# A minibinder against a Burkholderiales diguanylate cyclase

The binder covers a surface of a Burkholderiales diguanylate cyclase built around one helix, where leucines, a tyrosine and a tryptophan lie beside a strip of acidic residues. Neighboring strands and loops extend this patch.

Target sequence: MRISLSRGLDSGPGELDVELFEYSLDWLLEAHRRYGEPVFSLICLRLSNMPQVAAALGEAQGQALVDSLLVRFVDSVRAADRCTQTGDDTLWLLLPYTDGEARMKVEQRLRRLSDLFEDQSPAIGLQVGGVTAPMDLRMHEDAGILMERVASRLS

The 67-residue minibinder has three helices. The first follows the hydrophobic patch, the second sits at its edge, and the third runs along the acidic strip.

Starting binder sequence: MDLERRVFNYFYDFLAPLVDNPGASPELRELLPRFHEERPSFFVEDFEKFRRRKARRRRERRGRRRR

Predicted starting complex, target first:
Amino acid sequence: MRISLSRGLDSGPGELDVELFEYSLDWLLEAHRRYGEPVFSLICLRLSNMPQVAAALGEAQGQALVDSLLVRFVDSVRAADRCTQTGDDTLWLLLPYTDGEARMKVEQRLRRLSDLFEDQSPAIGLQVGGVTAPMDLRMHEDAGILMERVASRLS
Amino acid sequence: MDLERRVFNYFYDFLAPLVDNPGASPELRELLPRFHEERPSFFVEDFEKFRRRKARRRRERRGRRRR
């Protein structure tokens, strides 16, 4: 299977994938508000220095590096987990039944993905961040607003 | 696969494990029988409502009121 998530080459299916992800997130937000469950986490991963990597390695090799990271990211999900890509450099995980402690462990594993490429020049820049329901939820945030907040606070 | 089946399969594969979790409340578990009772077209309609709400909210943010 090609790594189409990293390129958005089939943008129709890719756009639908993002919309289905958002729909699922919105459903979890509504379920949590209505029933107080389930606990869930939302995580975002961004390759923060993709332009520098592409400039240094060339377009083809830079893209191959991104694709290898995305394969590892996608292979880590379970059946109930949801994953999508927004833009060329940003990946999302929706993790039902994942509390704040478990989320932090997942975030740490994701940050360590850069270790697989520690001999790269320039070094791979990965930013990670996330939220956990209910502790990090705000009133009246739909899926889009919540994703924007998470993406704005990556580190 | 057509849109109706893709939406149904996607959401069913998402919902079924949520309900089959030992920690799921009776309220959450009741959602799966309702899911089985609904036609696939229901889920496309509900997803399309979501898409229209998203598009409307996006236009409202960009068309910020003149003040």

All structures and binding outcomes described here are computed rather than measured. Each candidate carries one or two replacements and is compared with the parent, the best design up to that point.

## The hydrophobic face and adjoining loops

The first candidate carries L15E in helix 1, where binder Leu15 rests against target Trp27. Predicted binding is much weaker, and the starting design remains the parent. The glutamate keeps this contact and adds a hydrogen bond, but binder Phe14 and Leu31 lose their packing against Trp27. The bond probably cannot repay the cost of placing a charge in a hydrophobic cluster.

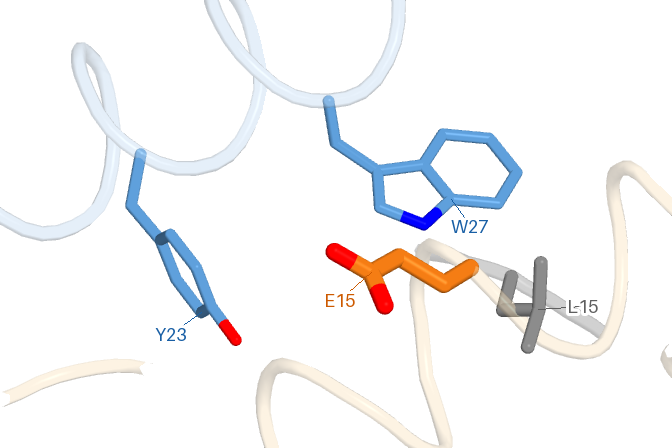
L15E beside target Tyr23 and Trp27, with the old side chain in gray, the new one in orange and target residues in blue. Only one of the repeated predictions is pictured each time, with dashes for its possible hydrogen bonds; the discussion ignores those that don't recur across predictions.

A24F and F47I come together. Binder Ala24, in a loop, grazes target Glu37 and Tyr97, while Phe47 in helix 3 lies against target Leu16, Glu19, Leu20 and Tyr23. The pair is predicted to destabilize the complex greatly and is dropped. Phe24 meets target Tyr97, but Ile47 retains only Tyr23, and binder Arg6 loses its salt bridge to target Asp17. Loss of the broad ring at position 47 is a plausible cause, though neither replacement is tested alone.

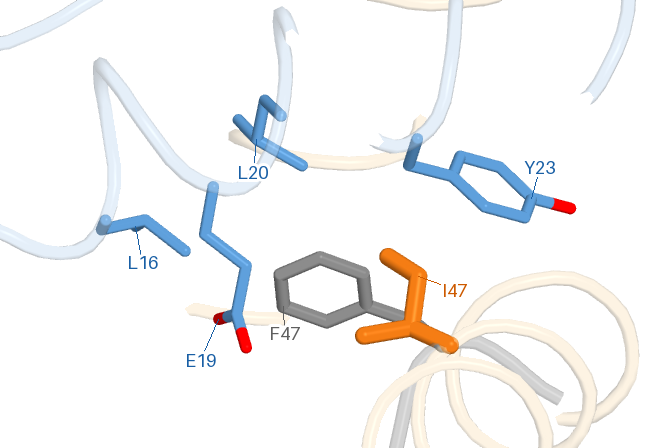
F47I with target Leu16, Glu19, Leu20 and Tyr23.

F47Y alters the same ring, accompanied by F50L, where binder Phe50 contacts target Glu22, Tyr23 and Asp26. By the model, this candidate is far less likely to bind, and it is set aside. Its placement on the target is too uncertain for contacts to explain the result or distinguish the two replacements.

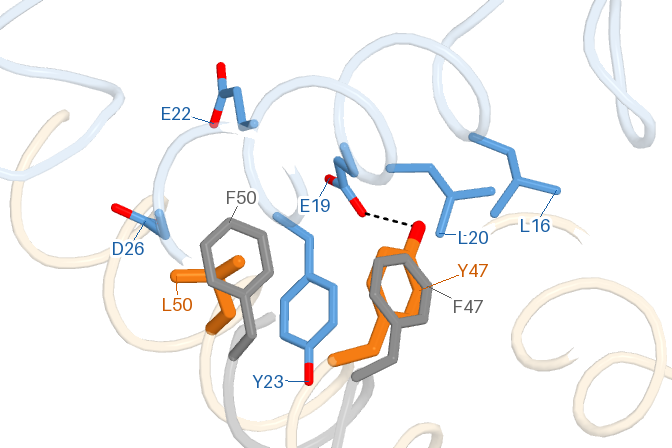
F47Y and F50L with target Leu16, Glu19, Leu20, Glu22, Tyr23 and Asp26.

The next candidate combines L18E and S25P. Binder Leu18 nestles against target Trp27, Pro96 and Tyr97, and Ser25 hydrogen-bonds to target Glu37. Predicted binding is far weaker, so the parent stays. No reliable arrangement of the complex emerges, which leaves a buried charge or a proline-distorted loop as conjectures.

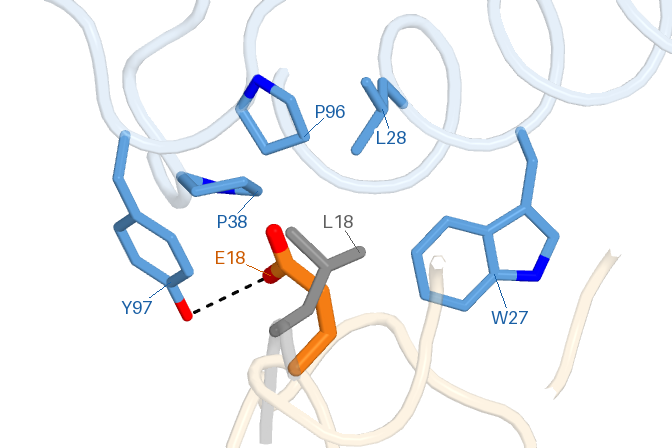
L18E among target Trp27, Leu28, Pro38, Pro96 and Tyr97.

P17A replaces a proline in binder helix 1 that touches target Ala80. It is predicted to stabilize the complex, and this candidate becomes the parent. Ala17 contacts both target Ala79 and Ala80, and binder Leu18 gains target Leu28, although binder Asp13 loses a backbone hydrogen bond to target Arg82 and binder Phe14 leaves target Trp27. Alanine suits a helix better than proline and may let this turn settle against the target loop.

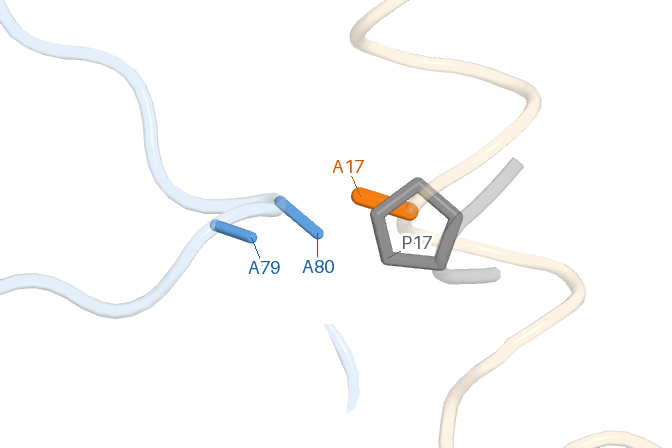
P17A next to target Ala79 and Ala80.

## Aromatic contacts along helices 1 and 3

Y10V is paired with F14Y. Binder Tyr10 lies against target Leu20 and Arg82, with a backbone hydrogen bond to the latter, while Phe14 contacts target Ser24, Leu28 and Arg82. The combination is predicted to destabilize the complex severely and is discarded. Tyr14 keeps those partners, but Val10 reaches only target Leu16, and binder Leu3, Arg6 and Val7 lose packing. This suggests that shrinking position 10 loosens the start of helix 1, although the added hydroxyl at position 14 may also contribute.

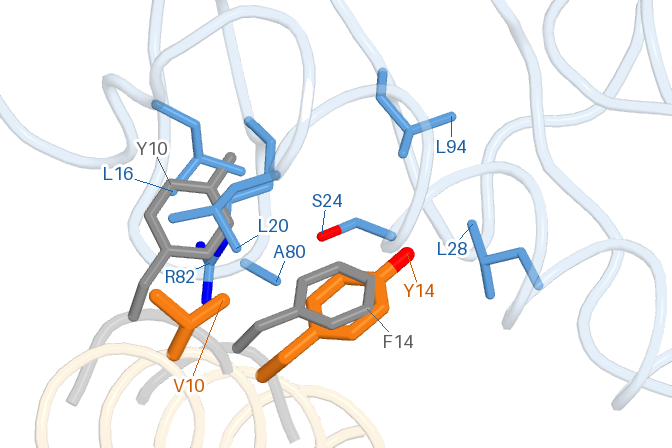
Y10V and F14Y with target residues including Leu16, Leu20, Ser24, Leu28 and Arg82.

L15F puts an aromatic ring in place of the binder leucine beside target Trp27. Predicted binding is weaker, and leucine is retained. Phe15 still meets Trp27, but binder Phe11 shifts from that tryptophan to target Leu20, which binder Val7 no longer contacts. The larger side chain appears to crowd its neighbors.

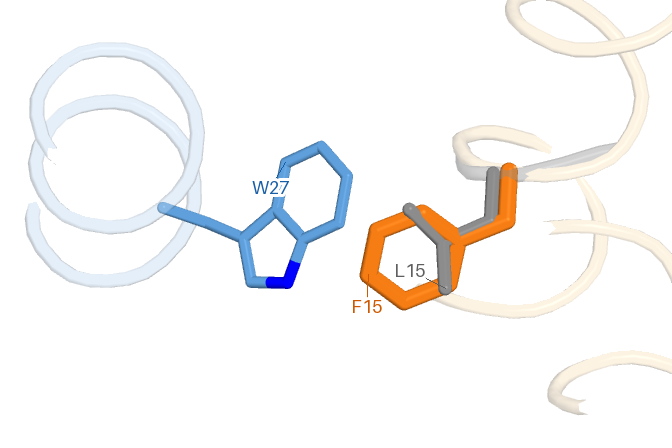
L15F beside target Trp27.

L3Y and F50W enlarge two binder residues: Leu3, which touches target Leu16, and Phe50, which covers target Glu22, Tyr23 and Asp26. The model finds this candidate more likely to bind, and both replacements join P17A in the parent. Tyr3 keeps its contact with Leu16. Trp50 retains the old partners, extends to target Glu19 and hydrogen-bonds to Asp26, while binder Arg61 switches its salt bridge from target Glu148 to Asp142. An indole offers both a broad face and a hydrogen-bond donor, which plausibly suits this acidic strip, but its contribution cannot be separated from that of Tyr3.

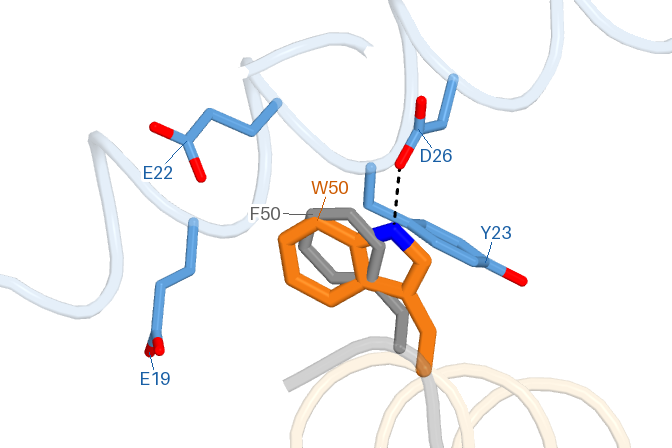
F50W with target Glu19, Glu22, Tyr23 and Asp26.

Y10L and S25A remove, respectively, the binder ring lying against target Leu20 and Arg82 and the serine hydroxyl beside target Glu37. Predicted binding is weaker, and neither is kept. Leu10 preserves the Leu20 contact and the backbone hydrogen bond to Arg82, but no longer packs against that arginine. Ala25 touches Glu37 and forms a backbone hydrogen bond with it. As with valine, an aliphatic residue at position 10 may cover Arg82 poorly, though S25A could share the responsibility.

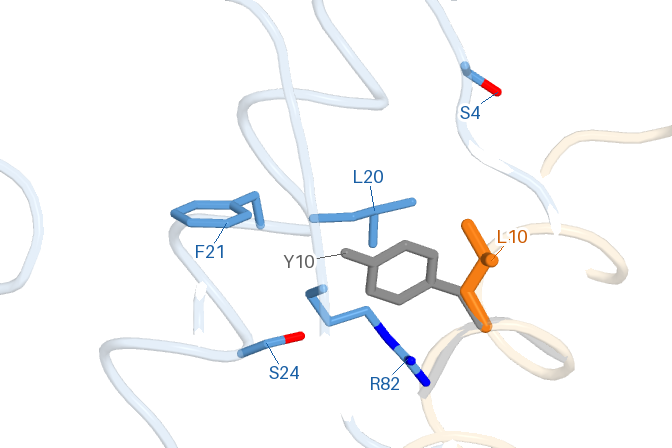
Y10L with target Ser4, Leu20, Phe21, Ser24 and Arg82.

## Around target Glu37 and Tyr23

L18V comes with L28F. Binder Leu18 contacts target Trp27, Leu28, Ala80, Pro96 and Tyr97, whereas the binder's own Leu28, in helix 2, only brushes target Trp27, Glu37 and Tyr97. Predicted binding is about the same, and the parent stands. Val18 gives up Trp27 and Ala80, while Phe28 spreads across target Trp27, Ala31, Tyr35, Glu37 and Pro38. The added packing brings no evident net benefit.

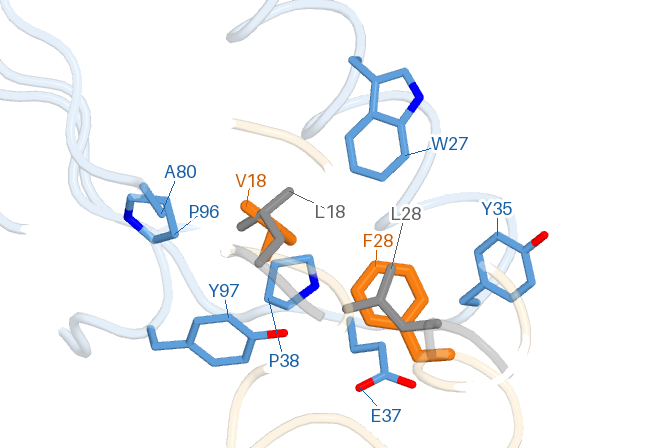
L18V and L28F with target Trp27, Tyr35, Glu37, Pro38, Ala80, Pro96 and Tyr97.

D46G removes a side chain in binder helix 3 that hydrogen-bonds to target Tyr23. The predicted stability of the complex is essentially unchanged, and aspartate stays. Glycine hardly reaches Tyr23, suggesting that the bond contributes little.

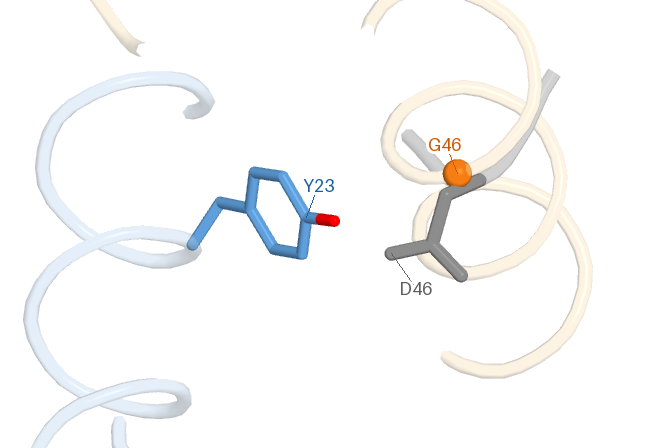
D46G near target Tyr23.

L28M changes the binder leucine that lightly touches target Trp27, Glu37 and Tyr97. By the model, the candidate is about as likely to bind as the parent, which is retained. Methionine settles against target Glu37 and Pro38, while binder Phe14 and Leu18 lose target Ala80, so small gains and losses may cancel.

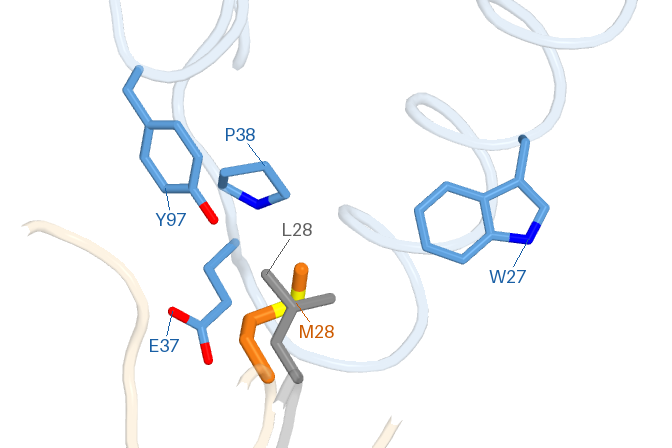
L28M with target Trp27, Glu37, Pro38 and Tyr97.

## The end of helix 3 and the edge of helix 2

R65Y replaces a binder arginine near the C terminus that has no persistent contact with the target. Predicted binding holds level, and the replacement is not adopted. Tyrosine also finds no steady partner, probably because this position lies beyond the interface.

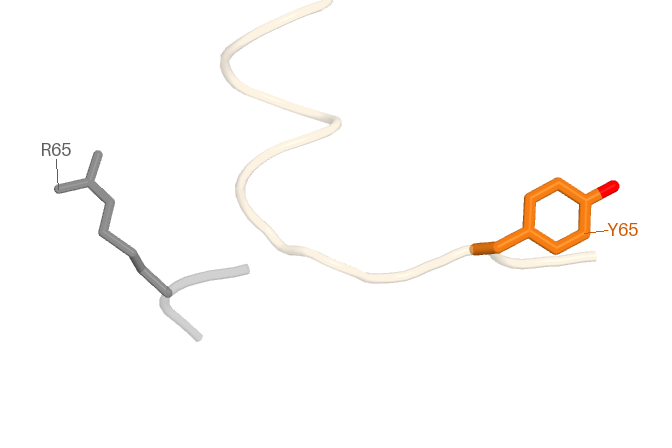
R65Y, with the old binder superimposed on the new pose and no target residue near enough to draw.

R65Y is then combined with E27L, at a binder glutamate close to the like charge of target Glu37. The pair is predicted neither to stabilize nor to destabilize the complex appreciably, leaving the parent in place. Leu27 skims target Tyr35, binder Leu28 gains target Pro38, and Tyr65 remains unengaged. Any repulsion between the glutamates is perhaps already screened by water.

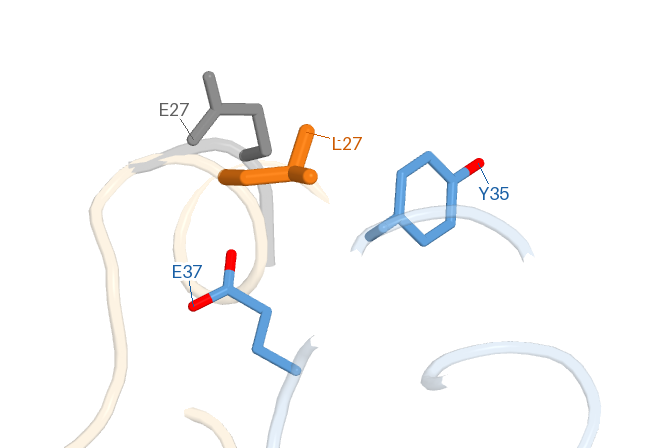
E27L near target Tyr35 and Glu37.

R58H alters another arginine in binder helix 3 without a regular target partner. Predicted binding is comparable to the parent's, and arginine remains. Histidine makes no lasting contact either, which likely accounts for the result.

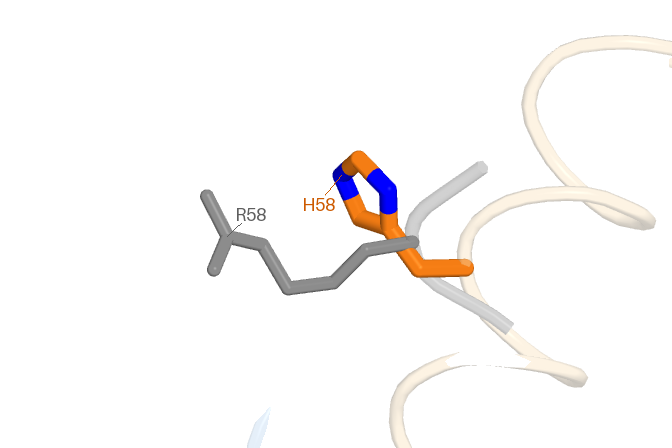
R58H, with no target residue close enough to show.

R64D reverses the charge at a binder position that also lacks steady target contact. The model rates binding about equally likely, and the parent is kept. Aspartate likewise stays unpaired, apparently too far from the acidic surface to matter.

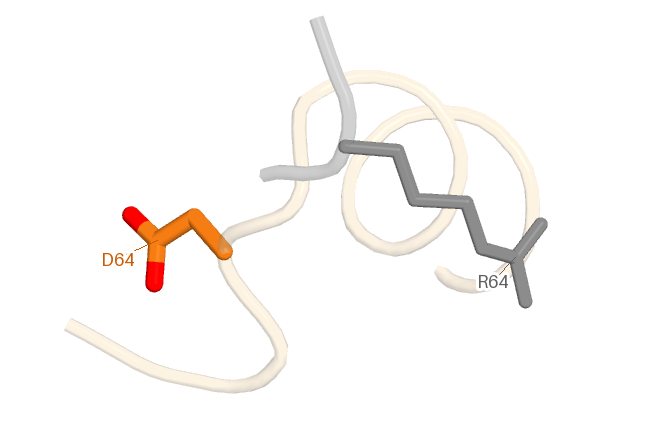
R64D, with the old binder overlaid on the new pose and no target residue within drawing range.

## Near target Tyr97 and Arg82

L18V now appears alone, shortening the binder leucine that contacts target Trp27, Leu28, Ala80, Pro96 and Tyr97. Predicted binding is little changed, so leucine stays. Valine loses target Leu28 and Ala80 but preserves the other contacts and the backbone hydrogen bond to Tyr97, which seem sufficient.

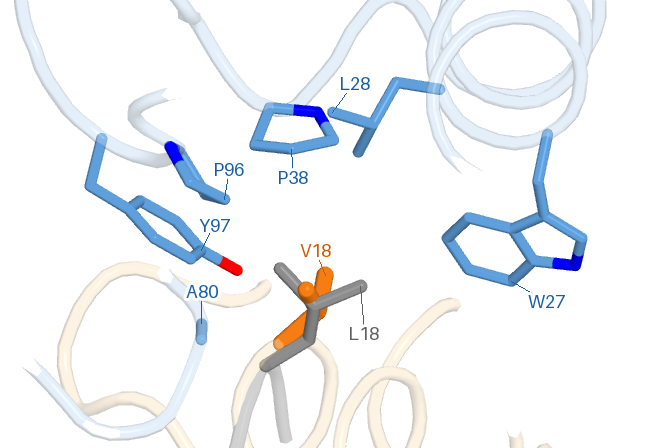
L18V among target Trp27, Leu28, Pro38, Ala80, Pro96 and Tyr97.

D13R places a positive charge where binder Asp13 grazes target Arg82. The complex is predicted to be about as stable as before, and the parent is unchanged. Arg13 makes similarly marginal contact, so its charge probably faces solvent.

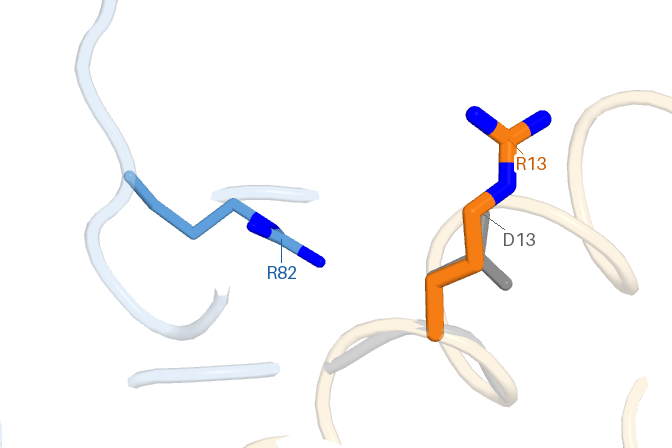
D13R beside target Arg82.

N21D introduces a negative charge at a binder loop residue resting on target Tyr97. Predicted binding remains similar, and the replacement is not carried forward. Aspartate keeps the contact, presumably because its shape resembles that of asparagine.

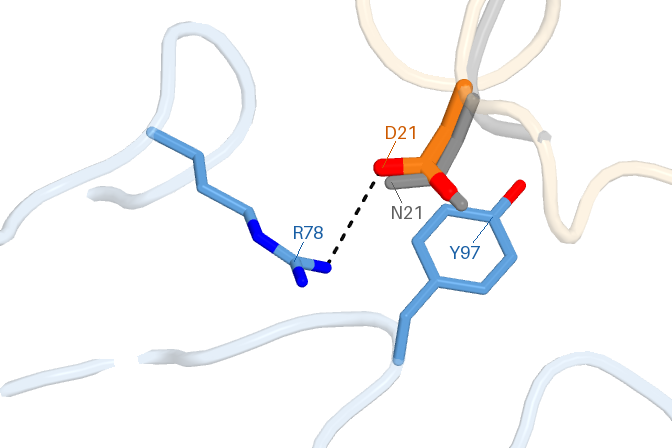
N21D with target Arg78 and Tyr97.

## The interface as a whole

The best design overall carries L3Y, P17A and F50W. Its predicted binding is stronger than that of the starting design, and its interface is modelled with confidence.

Final binder sequence: MDYERRVFNYFYDFLAALVDNPGASPELRELLPRFHEERPSFFVEDFEKWRRRKARRRRERRGRRRR

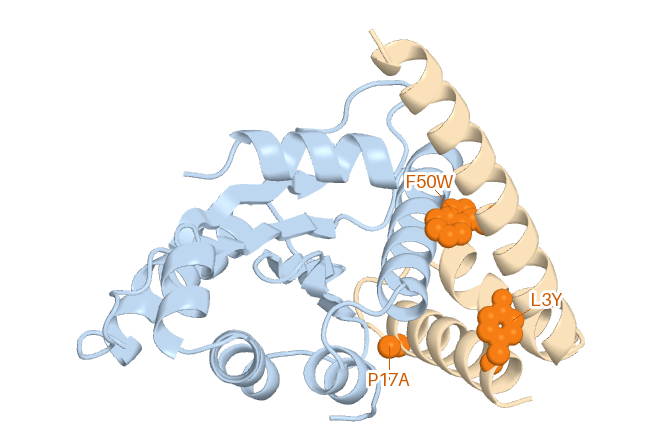
The final complex, with the target in pale blue, the binder in pale orange and side chains that differ from the start as orange spheres.

The predictions favor a hydrophobic face on binder helix 1, with Tyr10 spanning target Leu20 and Arg82, Phe11 and Phe14 along the target helix, and leucine at position 15 against target Trp27. Alanine is preferred to proline at position 17, and either leucine or valine serves at position 18. On helix 3, they favor Phe47 over target Leu16, Leu20 and Tyr23, and tryptophan at position 50 beside target Asp26, with the caveat that Trp50 is tested only alongside Tyr3.

The predictions argue against glutamate or phenylalanine at binder position 15. On the evidence of paired replacements, they also disfavor shrinking the rings at positions 10, 47 and 50, adding a hydroxyl at 14 or 47, and combining a charge at 18 with proline at 25. The replacements tried at binder positions 13, 21, 27, 28, 46, 58, 64 and 65 make little computed difference, so the priority is well-fitted aromatic and aliphatic side chains over the target's hydrophobic patch.